# Sequence changes in a minibinder against a Knr4/Smi1-like protein

The target is the Knr4/Smi1-like domain-containing protein from Pseudoduganella lutea.

Target sequence: MPNDMKFSSPDRKITESDINSVEATIGLLFPSVLRRQYLQSNGGVPEPYVYEDACIDTVVCEFIPIISDRGRCTAVSMYQNLVLDKGIVFLSYFPFAIDGGGDYFFADCSTEIAEVSFFSGELRSLIPLSIGISEFWMKLKPE

Starting binder sequence: GRRERLAREYKFARELFEIIQEAAAKGSREALYDAIEEMIEMAKTPDEQEVARRLIDWAKWFYGL

A model of the two together, with the target as the first chain:
């Protein structure tokens, strides 16, 4: 976490072995930057939480845990639904966060920097943000 | 705009999202519909109702309701 970002309410801490199991389950390898994120914080509510750039202007509701002991949906189940079942994005795209209106942020796991895109329900399409996930974190700001 | 509305009701949106995520983990359509009814009842102001509407629309689309 490069800036003053904090995550409240993360799910249980996970290990390299847990991540390896997730990758085997979904058939997708996480770039190291995304793997490090899950090792540091398995989901959680970001503070600060506003994302604003020339393309979109929204609030990030949650970074989604990949494994949960709290009886909730995980990013793995969302990948299986959105990507494998519904096919709304390419297979390399992994949903790591959701905005306050139910739209998803995806990381392109085929890229070293885990390039971030936002799936707009209004446009029914991806909006590339043209930044990696580390820069995405640094751009979150307070309201 | 979208961000201004969502930021005003940010805490409310998070509460609704937690309700629907918890219901989804139970794995039944009945639990999802119960959560949607709760989300509707919680939304009192027009702004809250718009936030709830968007999250309910998302939930119905995502879970095939």
């Amino acid at each position: 976490m490069p800036n003053d970002m904090k995550f409240s309410s993360p799910d249980r801490k996970i290990t390299e072995s847990d991540i390896n199991s997730v990758e085997a389950t979904i058939g997708l390898l996480f770039p190291s930057v995304l793997r490090r994120q899950y090792l540091q914080s398995n989901g959680g509510v970001p503070e600060p939480y506003v994302y604003e750039d020339a393309c979109i202007d929204t609030v990030v509701c949650e970074f989604i845990p990949i494994i949960s002991d709290r009886g909730r949906c995980t990013a793995v189940s969302m990948y299986q639904n959105l990507v494998l079942d519904k096919g709304i994005v390419f297979l390399s795209y992994f949903p790591f966060a959701i905005d306050g209106g139910g739209d998803y942020f995806f990381a392109d796991c085929s890229t070293e920097i885990a390039e971030v895109s936002f799936f707009s329900g209004e446009l029914r399409s991806l909006i590339p943000l043209s930044i990696g996930i580390s820069e995405f974190w640094m751009k979150l700001k307070p309201e | 705009g979208r961000r201004e509305r969502l930021a005003r009701e940010y805490k409310f949106a998070r509460e609704l999202f937690e309700i629907i995520q918890e219901a989804a983990a139970k794995g039944s359509r009945e639990a999802l519909y119960d959560a949607i009814e709760e989300m509707i009842e919680m939304a009192k102001t027009p702004d809250e109702q718009e936030v709830a509407r968007r999250l309910i629309d998302w939930a119905k689309w995502f879970y095939g309701l």

All structures here are predicted, and every binding outcome is computed from their interfaces rather than measured.

## 1. R2L/R54T/Y63L

In the computational screen, R2L/R54T/Y63L is predicted to weaken binding relative to the starting design. The binder loses an arginine from each of helices 1 and 3, plus an aromatic ring near its C-terminus. Neither design docks in a reliable position, so contacts cannot explain the result, and the starting design remains the running best.

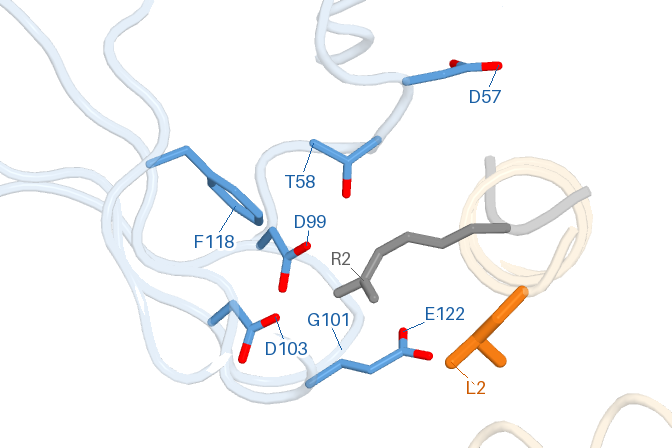
R2L is shown with the old side chain in gray, the new one in orange, and target residues including D57, D99 and F118 in blue. Throughout, dashed lines are the polar contacts of just the one model drawn; the text goes by what most predictions agree on, which may be fewer bonds.

## 2. A13S/Q21A/W58F

With A13S/Q21A/W58F, the binder ends up with poorer predicted binding. Helix 1 gains a hydroxyl and loses an amide, while a ring in helix 3 shrinks and loses its hydrogen-bond donor. Placement on the target stays uncertain, and the changes are dropped.

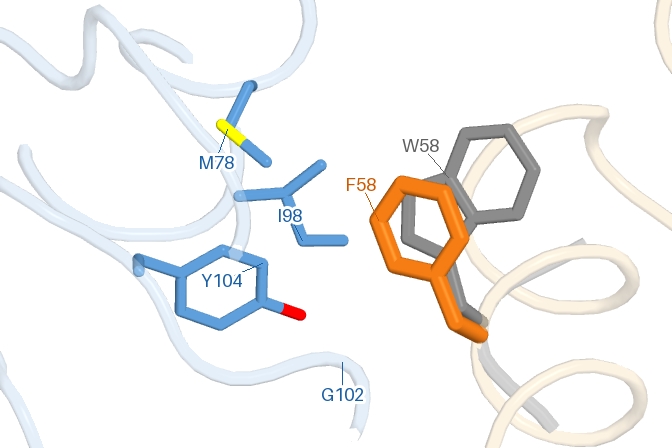
W58F is shown near target M78, I98, G102 and Y104, with the old binder superimposed on the new pose.

## 3. A7T/R14Q/F62Y

A7T/R14Q/F62Y counts as a loss for modelled binding. It adds hydroxyl groups to helices 1 and 3 and removes the positive charge at binder position 14. No dependable interface emerges to show which change matters.

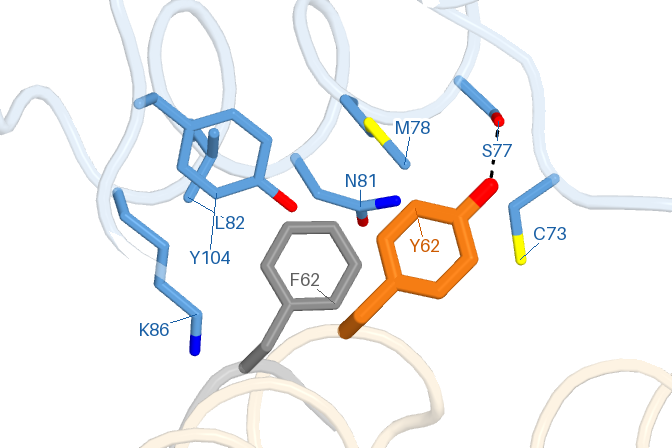
F62Y is shown with target residues including C73, M78, N81 and L82.

## 4. R3S/R14L/F62L

The expectation is that R3S/R14L/F62L weakens binding. Two arginines in helix 1 become neutral, and leucine replaces a ring in helix 3. The binding mode is unresolved, and the set is not kept.

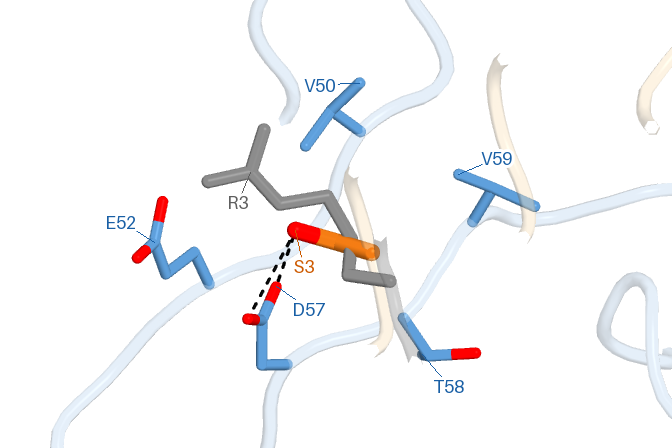
R3S is shown with target V50, E52, D57, T58 and V59.

## 5. R2M/L6A/A25M

Under R2M/L6A/A25M, the computed affinity moves downward. Methionines enter near both ends of helix 1, and binder L6 is cut back to a methyl group. This redistribution of hydrophobic surface yields no well-defined complex.

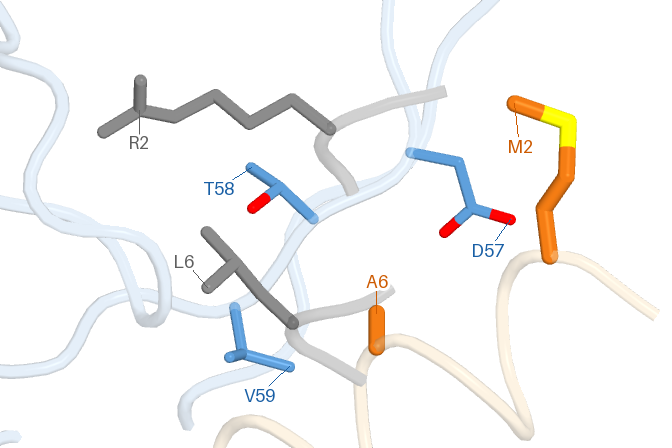
R2M and L6A are shown near target D57, T58 and V59, with the old binder overlaid on the new pose.

## 6. R3I

This round concerns R3I, which is predicted to hurt binding. A branched hydrophobic side chain replaces a flexible, charged one at the start of helix 1. Neither has an identifiable partner on the target, so the cause is unknown.

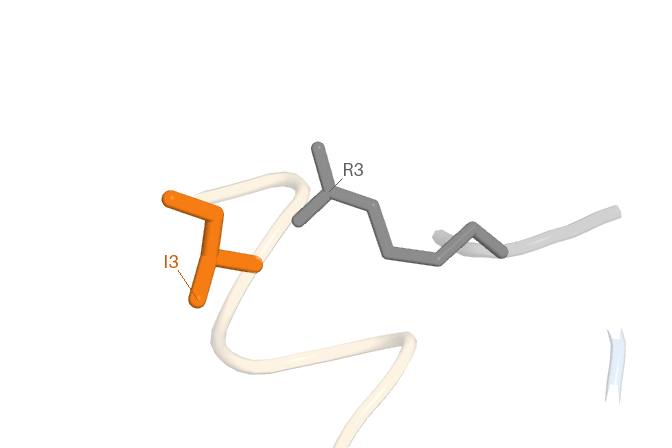
R3I is shown with the old binder superimposed on the new pose and no target residue near enough to draw.

## 7. Q21L

The screen predicts weaker binding for Q21L. Leucine is similar in size to this helix 1 glutamine but cannot form side-chain hydrogen bonds. The docking is too uncertain to tie the loss to a particular bond.

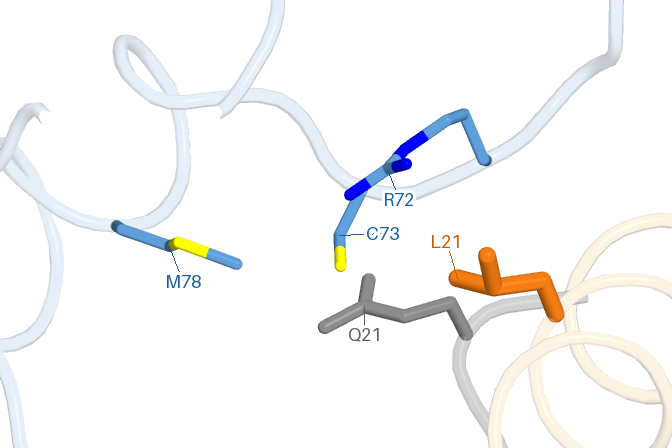
Q21L is shown with target R72, C73 and M78.

## 8. L55A

As for L55A, the binder ends up binding worse in the model. The change removes hydrophobic bulk from helix 3, which could affect packing between helices, but there are no trustworthy contacts to interpret.

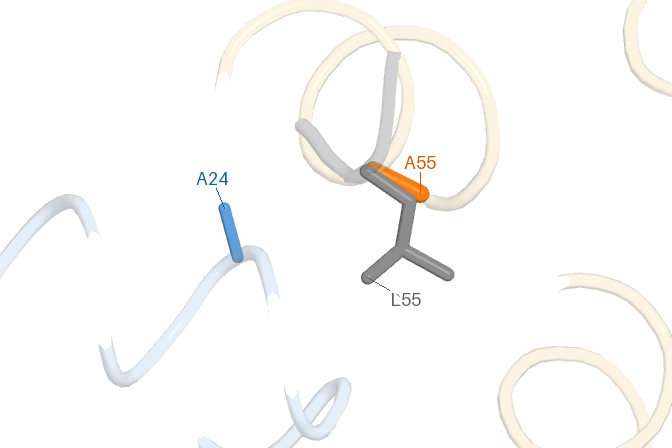
L55A is shown near target A24, with the old binder overlaid on the new pose.

## 9. R2L/R14G/L55F

R2L/R14G/L55F rates as a setback for predicted binding. Helix 1 loses two charges and gains a glycine, which generally destabilizes helices, while helix 3 gains a ring. The binder's position remains undefined, and these effects cannot be separated.

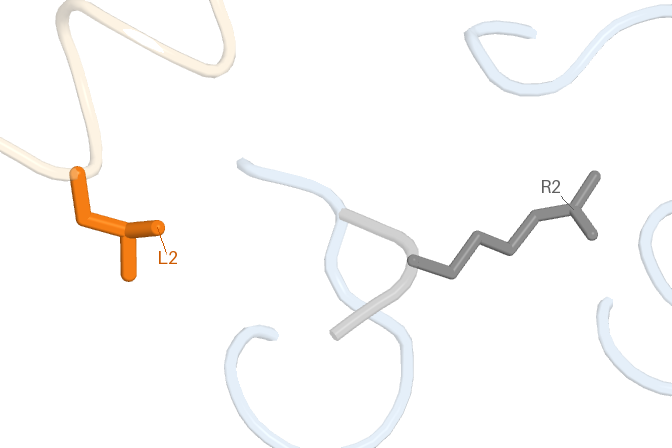
R2L is shown with the old binder superimposed on the new pose and no target residue within drawing range.

## 10. R2L/Y10K/R14V

R2L/Y10K/R14V is expected to weaken binding. All three changes lie in helix 1, where two arginines become hydrophobic and a tyrosine becomes positively charged. The model offers no settled interface to account for the decline.

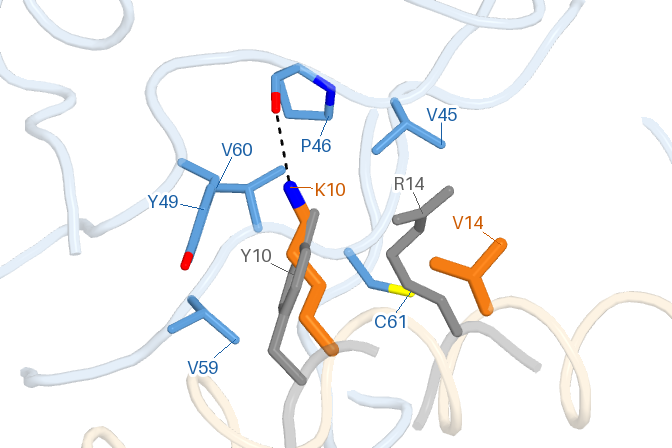
Y10K and R14V are shown with target residues including V45, Y49, V59 and C61.

## 11. R3Y

Under R3Y, the predicted affinity falls. Like isoleucine, tyrosine is a poorer choice than arginine at binder position 3, which may reflect the lost charge, although no reliable contacts confirm this. The starting design is still the running best.

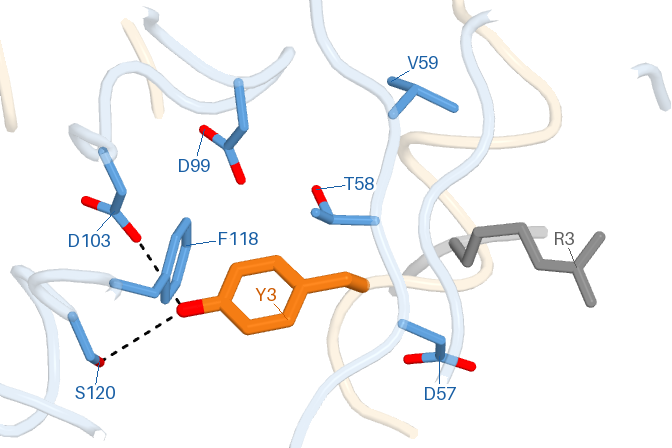
R3Y is shown with target residues including D57, V59, D99 and F118.

## 12. Y10H

This round concerns Y10H, which greatly helps predicted binding and becomes the running best. The binder now adopts a well-defined position on the target. Its H10, in helix 1, rests against target Y49 and V59 and hydrogen-bonds to the backbone of target V60.

The gain belongs to this single change. A compact ring with polar nitrogens plausibly fits against the two side chains while reaching the backbone. Tyrosine may be too long to do both, and lysine, tested only with other changes, lacks a ring.

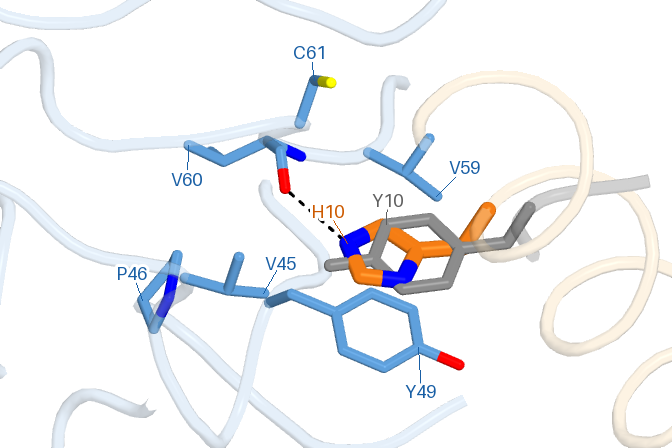
Y10H is shown with target residues including Y49, V59 and V60.

## 13. R2K/W58N/W61F

In the screen, R2K/W58N/W61F is predicted to strengthen binding by a large margin, and all three changes carry forward. In helix 1, binder R2 forms salt bridges with target E52 and D57, whereas K2 has no persistent partner. In helix 3, binder W58 lies against target I98, G102 and Y104 and hydrogen-bonds to the last. Its replacement, N58, retains target G102 and hydrogen-bonds to target D103 and the G101 backbone.

Binder W61 contacts target L82, K86, I88 and R124, while F61 meets target F119, G121 and R124. Elsewhere, binder F62 shifts from target C73 to I88 and Y104, binder A25 reaches target R72, and binder A7 and R53 lose target E143 and E122, respectively.

A small polar residue at position 58 may suit the target's glycine-rich loop better than tryptophan does, but no variant isolates it.

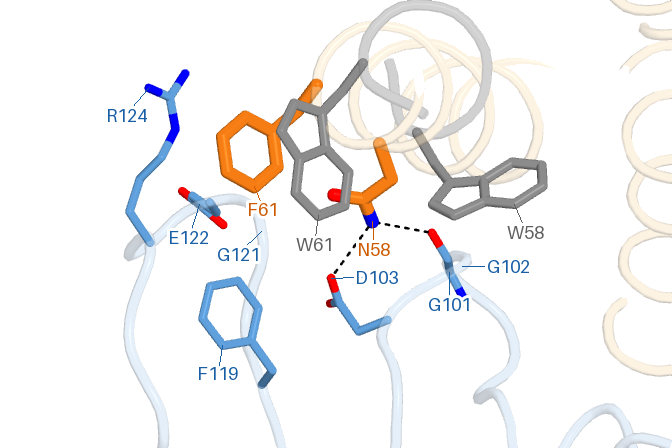
W61F and W58N are shown with target residues including G101, G102, D103, F119 and R124.

## 14. F17R/E48D/L55A

With F17R/E48D/L55A, the binder ends up with better predicted binding and becomes the running best. Binder F17, in helix 1, touches target C61, E62 and I98. Arginine preserves the C61 and I98 packing and forms a salt bridge with E62, though it lies near the positive target R72. In helix 3, binder L55 leans on target G101, whereas A55 makes a backbone-to-backbone hydrogen bond with it. Position 48 has no lasting target contact in either form.

Binder K2 also gains a salt bridge to target E52, and binder L6 moves to target V50 as binder E9 takes its place on target V59. Binder A25 and F61 lose target R72 and F119, respectively.

Better charge pairing and a closer approach to the loop are both plausible causes. L55A alone is unfavorable in round 8, so it either depends on context or is outweighed here.

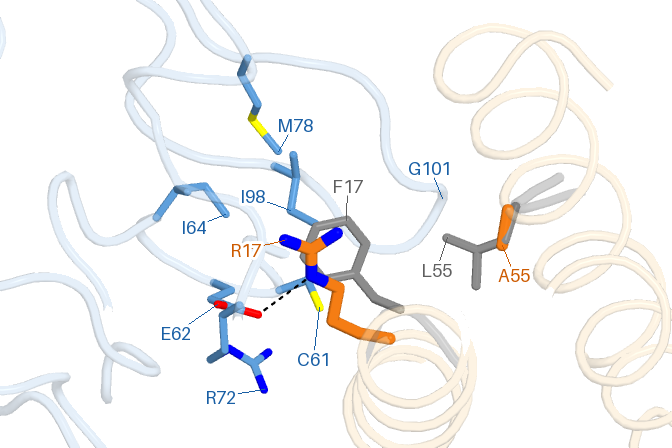
F17R and L55A are shown with target residues including C61, E62, R72, I98 and G101.

## 15. R3K/L6A/R14L

R3K/L6A/R14L counts as a loss for computed binding and is not kept. Each change in helix 1 preserves some packing but gives up an interaction. Binder K3 lacks arginine's hydrogen bond to the target E143 backbone, and binder A6 no longer reaches target V50. Binder L14 still touches target V45 and C61 but loses the C61 backbone hydrogen bond and the E62 salt bridge.

The bonds from binder R53 to target E122 and binder A55 to target G101 also disappear. Together, these losses appear to outweigh reduced like-charge crowding and new packing by binder Q21 and F61.

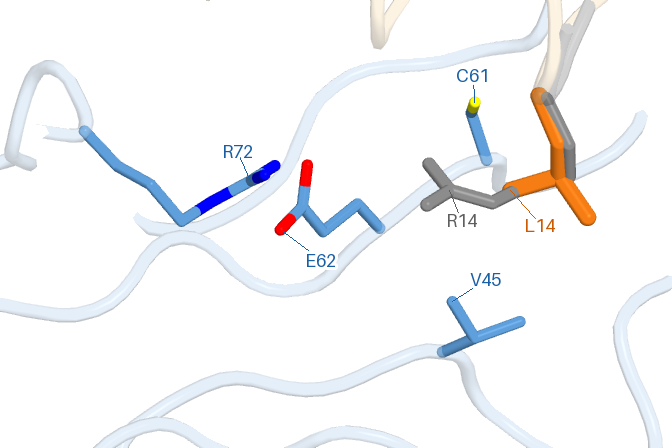
R14L is shown with target V45, C61, E62 and R72.

## 16. K2R

K2R is expected to leave binding about the same, so the running best keeps lysine. Binder K2 pairs with target E52, while R2 pairs with both E52 and D57, and binder L6 adds a contact with target V59. The extra salt bridge may be worth little at a helix end, where side chains are often mobile and solvated.

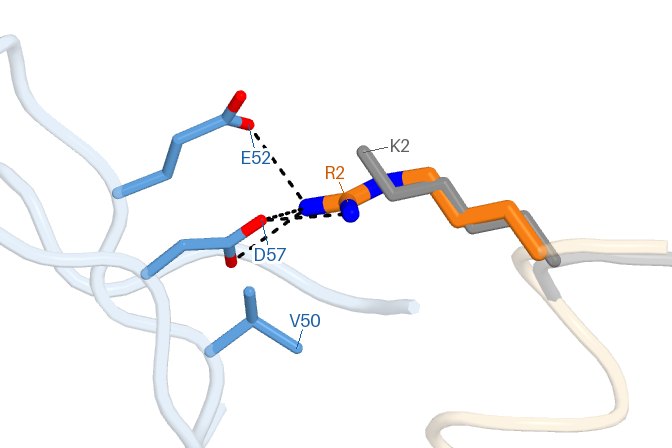
K2R is shown with target V50, E52 and D57.

## 17. R3Q/E9K/A55E

Under R3Q/E9K/A55E, the predicted affinity drops sharply, and the changes are discarded. In the running best, binder R3 bonds to the target E143 backbone, binder E9 lies against target V59, and binder A55 bonds to target G101. The variant no longer docks reliably at all.

Glutamate at position 55 could crowd the target loop and repel its D99 and D103. The charge loss at position 3 and the charge reversal at position 9 could also be responsible.

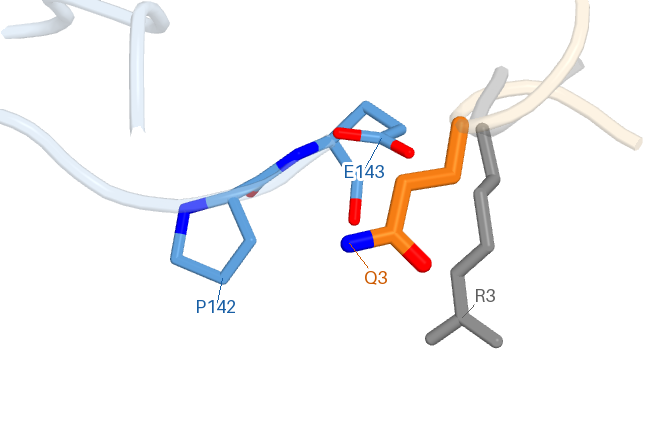
R3Q is shown near target P142 and E143, with the variant superimposed on the earlier design's pose.

## Final design and target preferences

The best design overall comes from round 14. It carries R2K/Y10H/F17R/E48D/L55A/W58N/W61F and is predicted to bind far better than the start, through a well-defined interface.

Final binder sequence: GKRERLAREHKFARELREIIQEAAAKGSREALYDAIEEMIEMAKTPDDQEVARRAIDNAKFFYGL

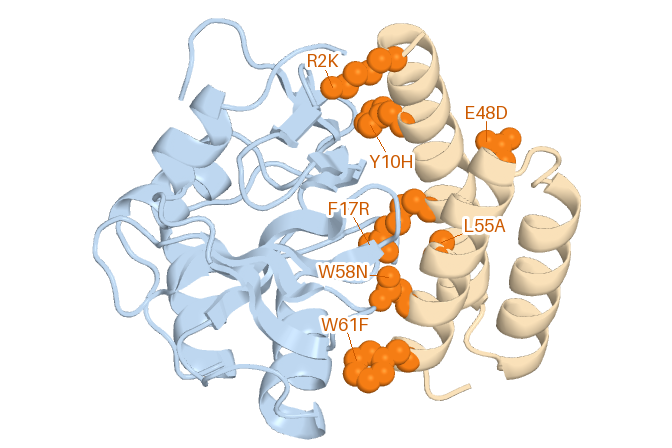
The final complex is shown with the target in pale blue, the binder in pale orange, and side chains that differ from the start as orange spheres.

In helix 1, the predictions most clearly favor histidine at position 10, fitted against target Y49 and V59 and bonded to the V60 backbone. Evidence from grouped changes supports arginines at 14 and 17, which combine packing against target C61 with salt bridges to E62. It also supports arginine at 3 and leucine at 6, facing target E143 and V50. Binder E18 and Q21 engage target R72, and position 2 accepts lysine or arginine.

In helix 3, the favored design presents a small residue at 55 and a compact polar one at 58 to the target's glycine-rich loop, with binder R54 pairing with target D99 and D103. Phenylalanines at 61 and 62 cover target M78, L82 and I88 in the final model, though their partners vary between predictions.

The predictions disfavor tyrosine at binder position 10. They also disfavor combinations that strip hydrogen bonds from 3 and 14 while shortening 6, or that place an acid at 55 while altering the charges at 3 and 9.